# Shaping a minibinder against glyoxylate reductase

The target is an NADP-dependent glyoxylate reductase from rosid plants, or possibly one domain of it. Its binding site is a largely hydrophobic stretch of beta strands, bordered by helices and loops that carry charged side chains.

Target sequence: MFIQPIVSGKRVGIVGLGRIGLEVAHRLEALECMVSYNSRKQKPFVPYPFYSTVLELATNTDVLVLCCSLNDQTRHMINKEVMLALGKGGVIVNVGRGALIDEKQLINCLMEGEIGGAGLDVFENEPLVDEHFFSLDNVVLSPHAGFSTLDSYLAICQLLGRNLEAFFSNNPLITPVI

Starting binder, with 73 residues and three helices: HKTKEEEKKEKEELFKVAKSLVEKAGKRAGVSPDKILKVIKDILDENEPEEGFFLVIIQLLLFFVAIIVKLKQ

In silico complex, binder last:
């Protein structure tokens, strides 16, 4: 029996190529992903294809990873149009700020199968996590990481593990704790 | 700031937990954990603890959501 890599060959679009975004890009290359990006302006000396809008990026990728800062230009830039461009097999991972995504539209697209799934470390109305996420079986939830002790990161890993066990057992996802 | 020994200990502890999770998930999904575990190890070796730990969480999120989407197709 052959075990295949889960992400190899996927097109991954990174929104925001700061220090975190560049590290994510580097690691995804090591996993044999095809990486492209969006940022405010094309970055010099970056080997990845640039798209000037997140809509163009989404059209050309299977996975979006959101690593950029929140401001008036980036608020809700991941909306239904972008989700539809990403497509039904598409995945969104948000580790930036919750309000980068129009969260109501995300929940609706996930419920209706208009995108394949999401991995969320951040939420628009923190500390509130919308209860509709807990009824979805295509979402991985993590409590907001960063600025934390080792114990907090270990707890996040354990929560991720318990949510994965819930998925394999067809049980409800566990609420990320405040 | 933490000592060099304390940082090494923390990285080893986080790696042990991440390894257990990735191996369990890979086994249940029929997905090899080897490349993801190498990436996680390299992240921890090449970064300061706080940034490295966050990058590990990102990799775990990517890995787990990819598994879930694959299995639901």
């Amino acid at each position: 029996m052959f075990i295949q890599p889960i992400v190899s060959g996927k097109r991954v679009g990174i929104v925001g190529l700061g220090r975190i975004g560049l590290e994510v890009a580097h690691r995804l290359e090591a996993l044999e992903c095809m990486v492209s990006y969006n940022s405010r302006k094309q970055k010099p000396f970056v080997p990845y294809p640039f798209y000037s809008t997140v809509l163009e990026l989404a059209t050309n990728t299977d996975v979006l990873v959101l690593c950029c800062s929140l401001n008036d230009q980036t608020r809700h830039m991941i909306n239904k149009e972008v989700m539809l461009a990403l497509g039904k097999g598409g995945v969104i991972v948000n580790v930036g700020r919750g309000a980068l995504i129009d969260e109501k539209q995300l929940i609706n697209c996930l419920m209706e199968g208009e995108i394949g799934g999401a991995g969320l470390d951040v939420f628009e109305n923190e500390p509130l996590v919308d209860e509709h996420f807990f009824s979805l079986d295509n979402v991985v939830l993590s409590p907001h990481a960063g600025f934390s002790t080792l114990d907090s990161y270990l707890a996040i890993c354990q929560l991720l593990g318990r949510n994965l066990e819930a998925f394999f057992s067809n049980n409800p996802l566990i609420t990320p704790v405040i | 700031h933490k000592t060099k020994e304390e940082e090494k200990k923390e990285k080893e502890e986080l790696f042990k937990v991440a390894k257990s999770l990735v191996e369990k998930a890979g086994k249940r999904a029929g997905v090899s954990p080897d490349k993801i575990l190498k990436v996680i190890k390299d992240i921890l070796d090449e970064n300061e603890p706080e940034e490295g730990f966050f990058l590990v969480i990102i990799q775990l999120l990517l890995f787990f959501v990819a598994i879930i989407v694959k299995l639901k197709q």

All structures and binding effects here come from computer prediction, not from experiments. Each variant makes replacements in the best design so far and is compared with it.

## 1. V31->W and L62->I

Binder loop residue V31 touches target I6, and L62 in helix 3 touches target V93. What do tryptophan and isoleucine do here?

Result: Predicted affinity decreases sharply, and no reliable binding arrangement emerges. The loop may lack room for tryptophan, though either replacement could be responsible.

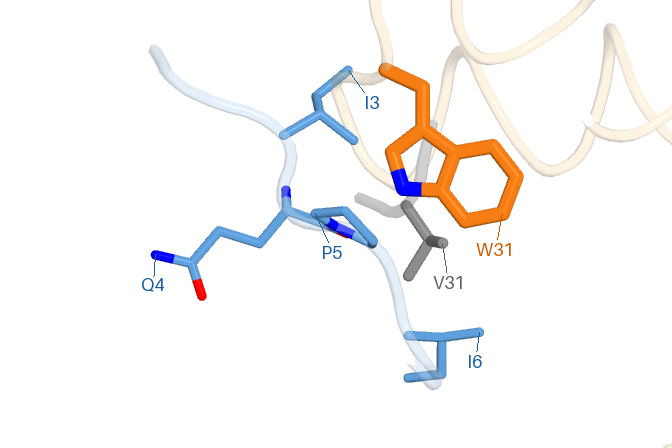
V31->W overlaid on the earlier pose near target Q4, P5 and I6, with the old side chain gray, the new orange and the target blue. Each close-up shows one of several predicted models, with close polar atoms joined by dashes; the discussion ignores those that don't recur across predictions.

## 2. L21->I and D42->E

L21 in binder helix 1 contacts target C157, while D42 in helix 2 grazes target R27. Do two conservative replacements matter?

Result: The variant is predicted to bind worse. I21 adds target G161, but binder R28 loses its salt bridge to target E165. Isoleucine, branched near the backbone, may suit the helix less well.

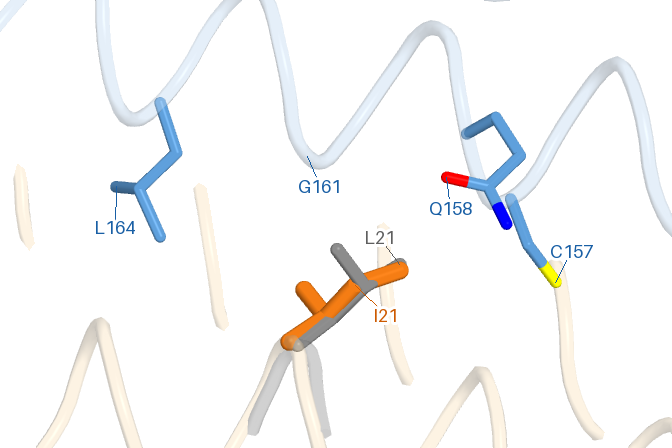
L21->I beside target C157 and G161.

## 3. E13->K and F54->Y

Binder E13 lies against target L150 and L154, and F54 against target I20, V95 and A145. What follows from reversing a charge and adding a hydroxyl?

Result: The pair is expected to reduce affinity. K13 keeps the same neighbors. Y54 hydrogen-bonds to target D121 and the V95 backbone, but binder E51 and L55 leave target I20, a loss that may outweigh those bonds.

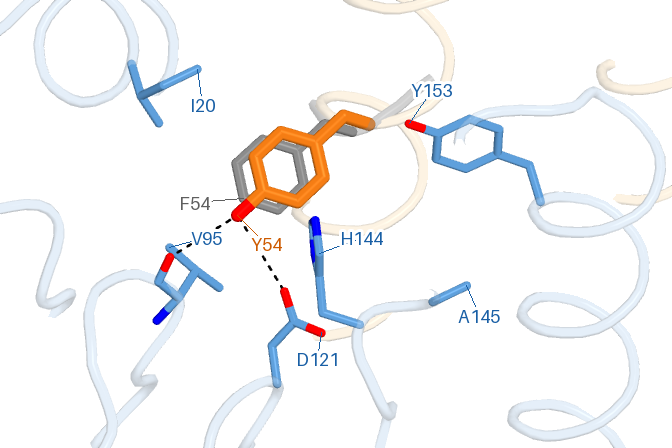
F54->Y among target I20, V95, D121 and H144.

## 4. I57->V and A66->M

In binder helix 3, I57 touches target Y153 and I156, and A66 touches target I6. What if one shrinks and the other grows?

Result: Predicted affinity increases, and both replacements carry forward. V57 keeps its partners, while M66 additionally reaches target V7, K10, V63 and V91. Methionine plausibly fills a hydrophobic hollow, although it is not tested alone.

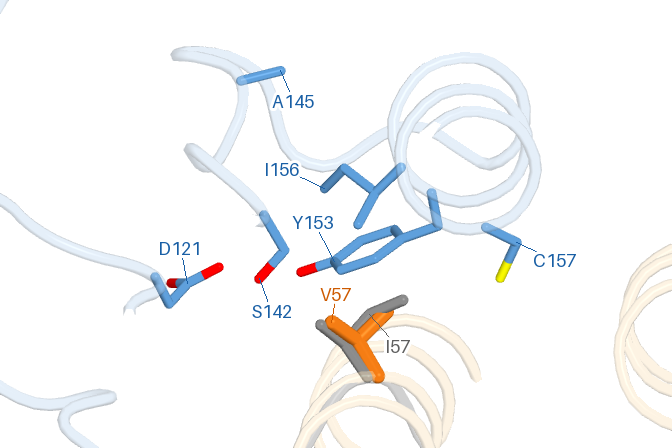
I57->V near target Y153 and I156.

## 5. G30->Y and V31->L

In the binder loop, G30 brushes target F2 and I3, and V31 rests on target I6. How do larger side chains fare?

Result: They are predicted to be strongly deleterious. The binder shifts, and neither new residue holds a stable contact. This turn may need glycine's flexibility or a compact neighbor.

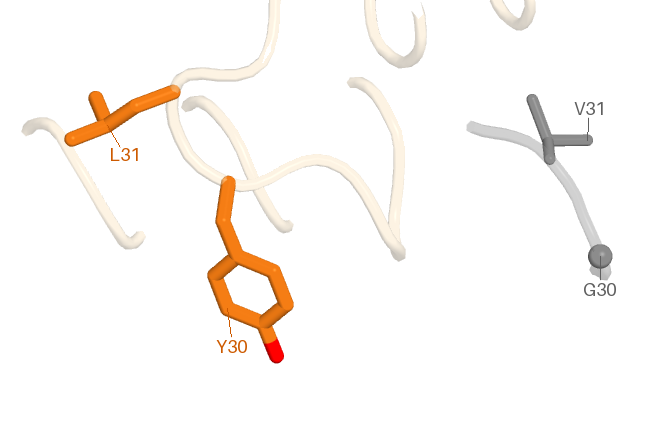
G30->Y and V31->L, with the old binder overlaid on the new pose.

## 6. L62->I and V65->L

Binder L62 now only skims the target, while V65 sits on target V91, A118, G119 and V140. What does reshaping them do?

Result: Predicted affinity decreases. I62 engages target L28 and L65 keeps valine's partners, but binder F64 and V69 lose target V140 and V91, respectively. The replacements may nudge helix 3 off the strands.

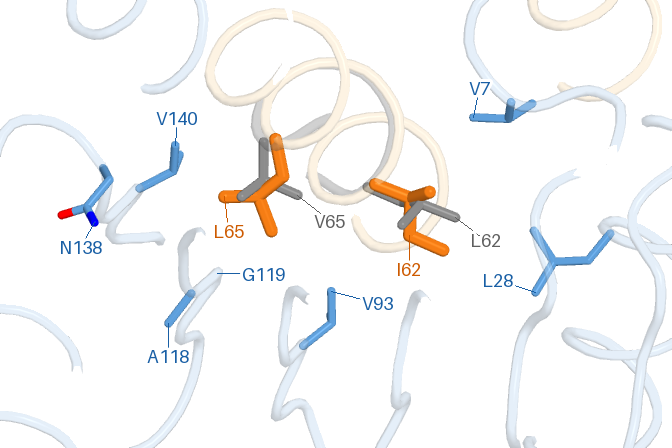
L62->I and V65->L near target L28, A118, G119 and V140.

## 7. I43->R and F54->W

Binder I43 leans on target R27, and F54 on target I20 and Y153. How are arginine and tryptophan received?

Result: The variant is predicted to bind far worse. R43 puts positive charge beside target R27, which loses its salt bridge to binder E46. W54 trades target I20 for V95 and D121. Repulsion and bulk may both contribute.

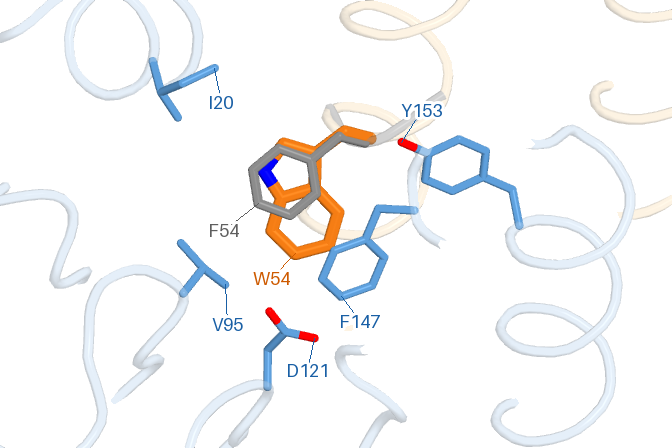
F54->W among target I20, V95, D121 and Y153.

## 8. G26->K and F64->W

Binder G26, in helix 1, has no lasting target contact, while F64 meets target V140, L160 and L164. What happens when both grow?

Result: A large reduction in affinity is expected. K26 finds no partner. W64 adds a hydrogen bond to the target L160 backbone, but binder A25 and E51 lose packing, suggesting a disturbed fit.

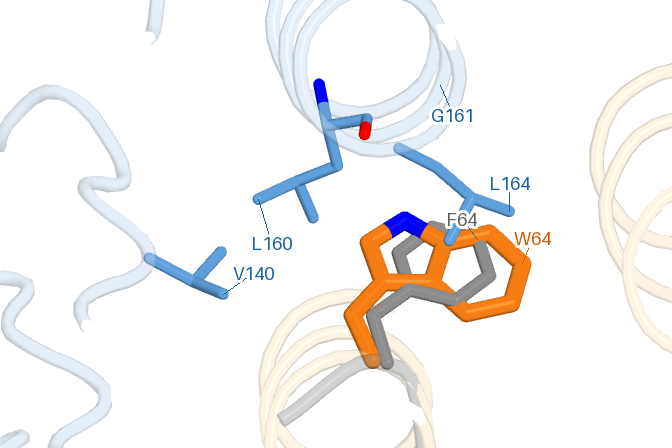
F64->W beside target V140, L160 and L164.

## 9. R28->A and L55->M

Binder R28 forms a salt bridge with target E165 and touches target F168; L55 contacts target I20 and E23. What do alanine and methionine change?

Result: The pair is predicted to be neutral and is not kept. Both positions retain their packing. The salt bridge disappears, perhaps offset by a new hydrogen bond from binder N47 to target E23.

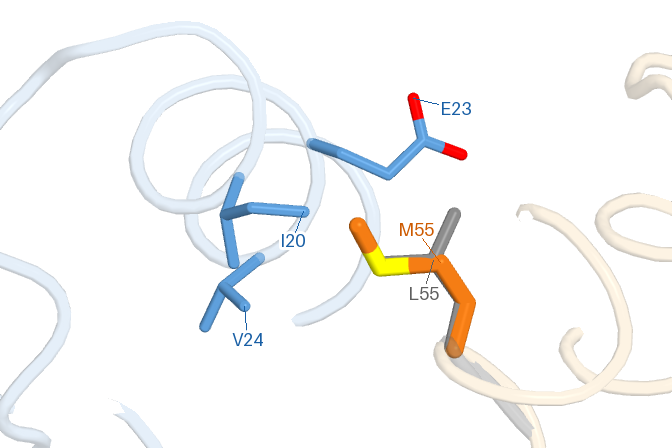
L55->M beside target I20, E23 and V24.

## 10. F53->V and K72->G

At opposite ends of binder helix 3, F53 contacts target L150 and Y153, and K72 contacts target N138, F167 and its salt-bridge partner D137. What does trimming both do?

Result: Predicted affinity decreases steeply. V53 loses steady contact, and G72 merely brushes target F167. The helix probably loses anchoring at both ends.

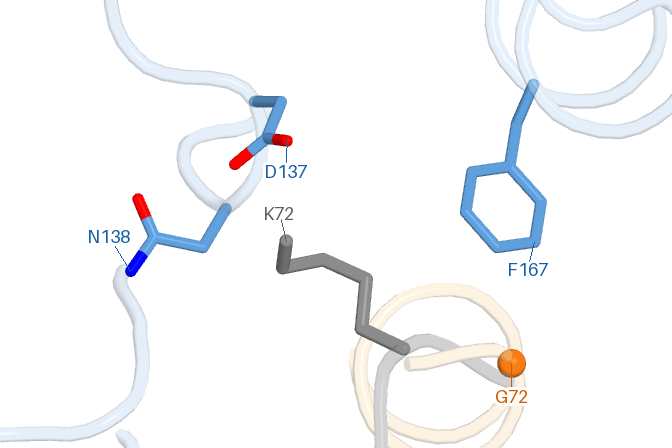
K72->G near target D137, N138 and F167.

## 11. E51->D and L71->V

Binder E51 pairs with target R19 and touches target I20, while L71 rests on target F167 and F168. What if each loses a carbon?

Result: The variant is predicted to bind much worse, with no dependable pose whose contacts could explain why. Valine's low helix preference is one possibility.

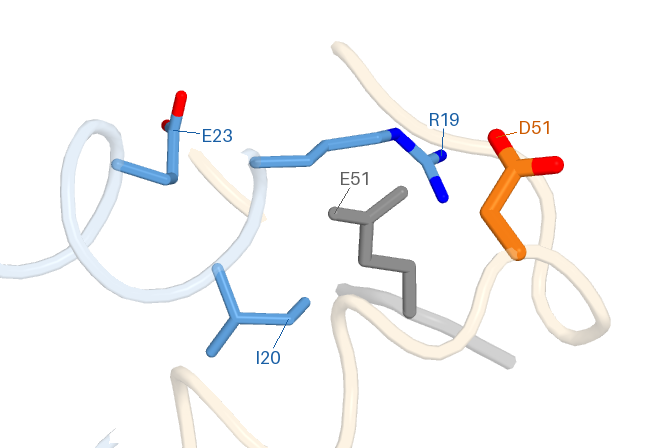
E51->D near target R19, I20 and E23.

## 12. I36->L and L61->P

Binder I36, in helix 2, grazes target L31, and L61 lies on target V93, G119 and V140. How do leucine and proline fare?

Result: The pair is predicted to be highly deleterious, and the binder cannot be reliably placed. Proline lacks a backbone hydrogen-bond donor and likely disrupts the middle of helix 3.

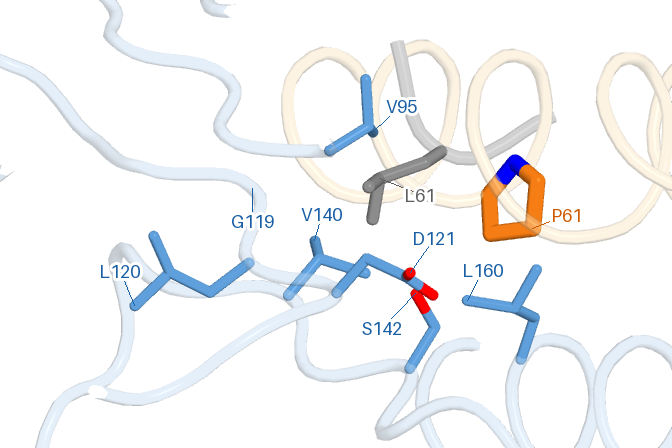
L61->P overlaid on the earlier pose near target G119, L120 and V140.

## 13. L21->E and L71->A

Binder L21 touches target C157, and L71 touches target F167 and F168. What comes of replacing both leucines?

Result: The variant is predicted to bind better, and both replacements stay. E21 meets target Q158, as does binder V17, while A71 retains target F167. Glutamate may suit this polar neighbor, and both new residues favor helices, unlike the isoleucine and valine tried earlier.

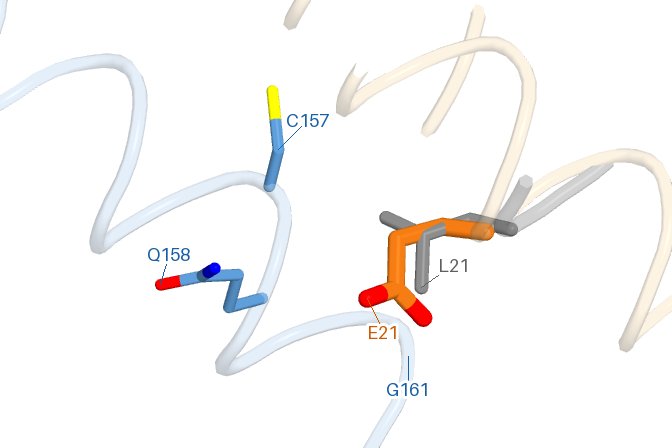
L21->E beside target C157, Q158 and G161.

## 14. S32->K and M66->E

Binder loop residue S32 touches target F2, and M66 nestles among target I6, K10, V63 and V91. What does introducing charges do?

Result: Predicted affinity decreases greatly. K32 moves to target I3. E66 forms a salt bridge with target K10 but leaves target V63 and V91, probably a poor trade in such a hydrophobic spot.

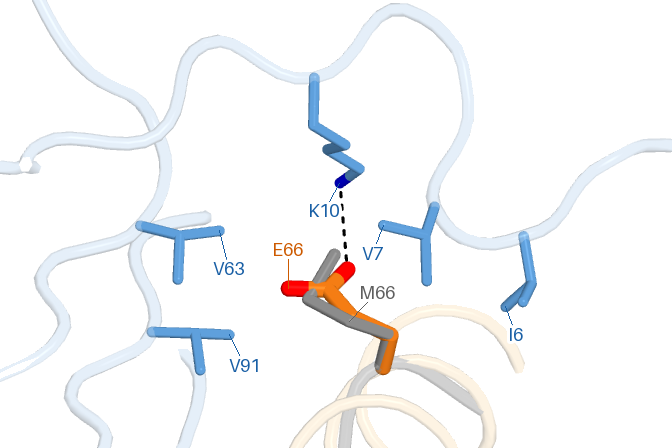
M66->E among target I6, K10, V63 and V91.

## 15. F53->L and K72->S

Binder F53 still contacts target L150 and Y153, and K72 target D137, N138 and F167. Can leucine and serine take their places?

Result: They are expected to reduce affinity substantially. L53 exchanges target L150 for S148, and S72 holds no stable contact. The ring, the salt bridge or both appear important, but no variant separates them.

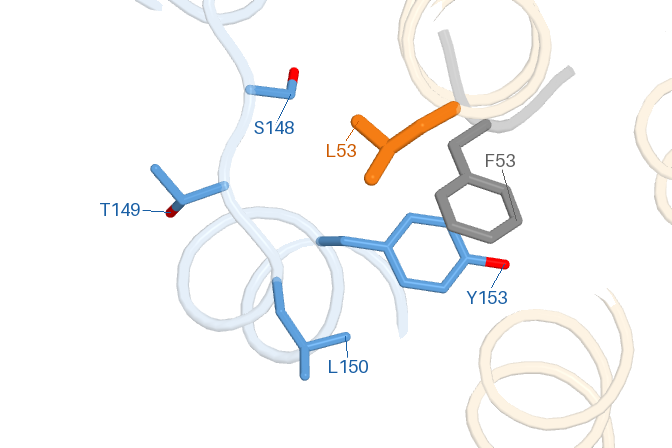
F53->L near target S148, L150 and Y153.

## 16. K35->G and E51->D

Binder K35 and E51 form salt bridges with target E32 and R19, respectively. What does shortening both do?

Result: Predicted affinity is essentially unchanged, and neither replacement is kept. G35 loses its bridge, while D51 preserves its own. Tolerance of aspartate here points to L71->V, or the combination, as the problem in variant 11.

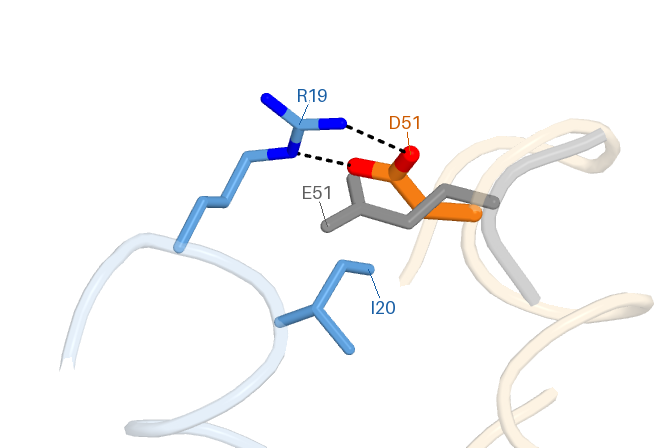
E51->D beside target R19 and I20.

## 17. V57->E and Q59->M

Binder V57 contacts target Y153 and I156, while Q59 lightly touches target R27 and L31. What if one turns charged and the other hydrophobic?

Result: The pair is predicted to be beneficial and is kept. E57 retains its packing and hydrogen-bonds to target S142, while M59 settles against target R27. These gains may outweigh repulsion between E57 and nearby target D121.

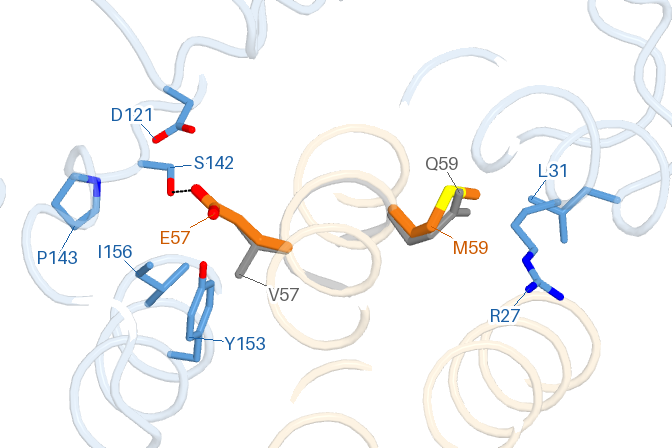
V57->E and Q59->M near target R27, D121, S142 and Y153.

## The final design

Variant 17 is the overall best and is predicted to bind far better than the start. It carries L21->E, I57->E, Q59->M, A66->M and L71->A.

Final sequence: HKTKEEEKKEKEELFKVAKSEVEKAGKRAGVSPDKILKVIKDILDENEPEEGFFLVEIMLLLFFVMIIVKAKQ

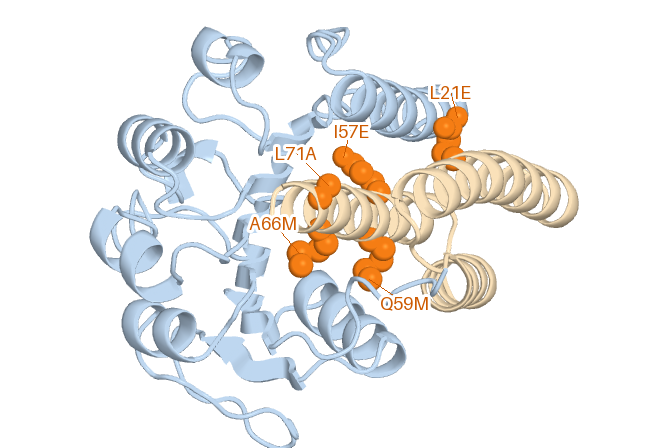
The final complex, with the target pale blue, the binder pale orange and side chains that differ from the start as orange spheres.

## What this target wants

The predictions favor an unbroken helix 3 that lays hydrophobic L61, F64, V65 and M66 across the target's strands, with phenylalanines at binder positions 53 and 54. Around this core, binder E46, E51 and K72 complement target R27, R19 and D137, whereas the salt bridges from binder R28 and K35 appear dispensable. Glutamate at binder positions 21 and 57, methionine at 59 and alanine at 71 also feature in favored pairs.

Because replacements come in pairs, individual effects remain inferences. Still, the predictions argue against extra bulk at binder positions 30, 31, 54, 64 and 65, proline at 61, valine at 71, positive charge at 43, negative charge at 66, and trimming 53 and 72 together.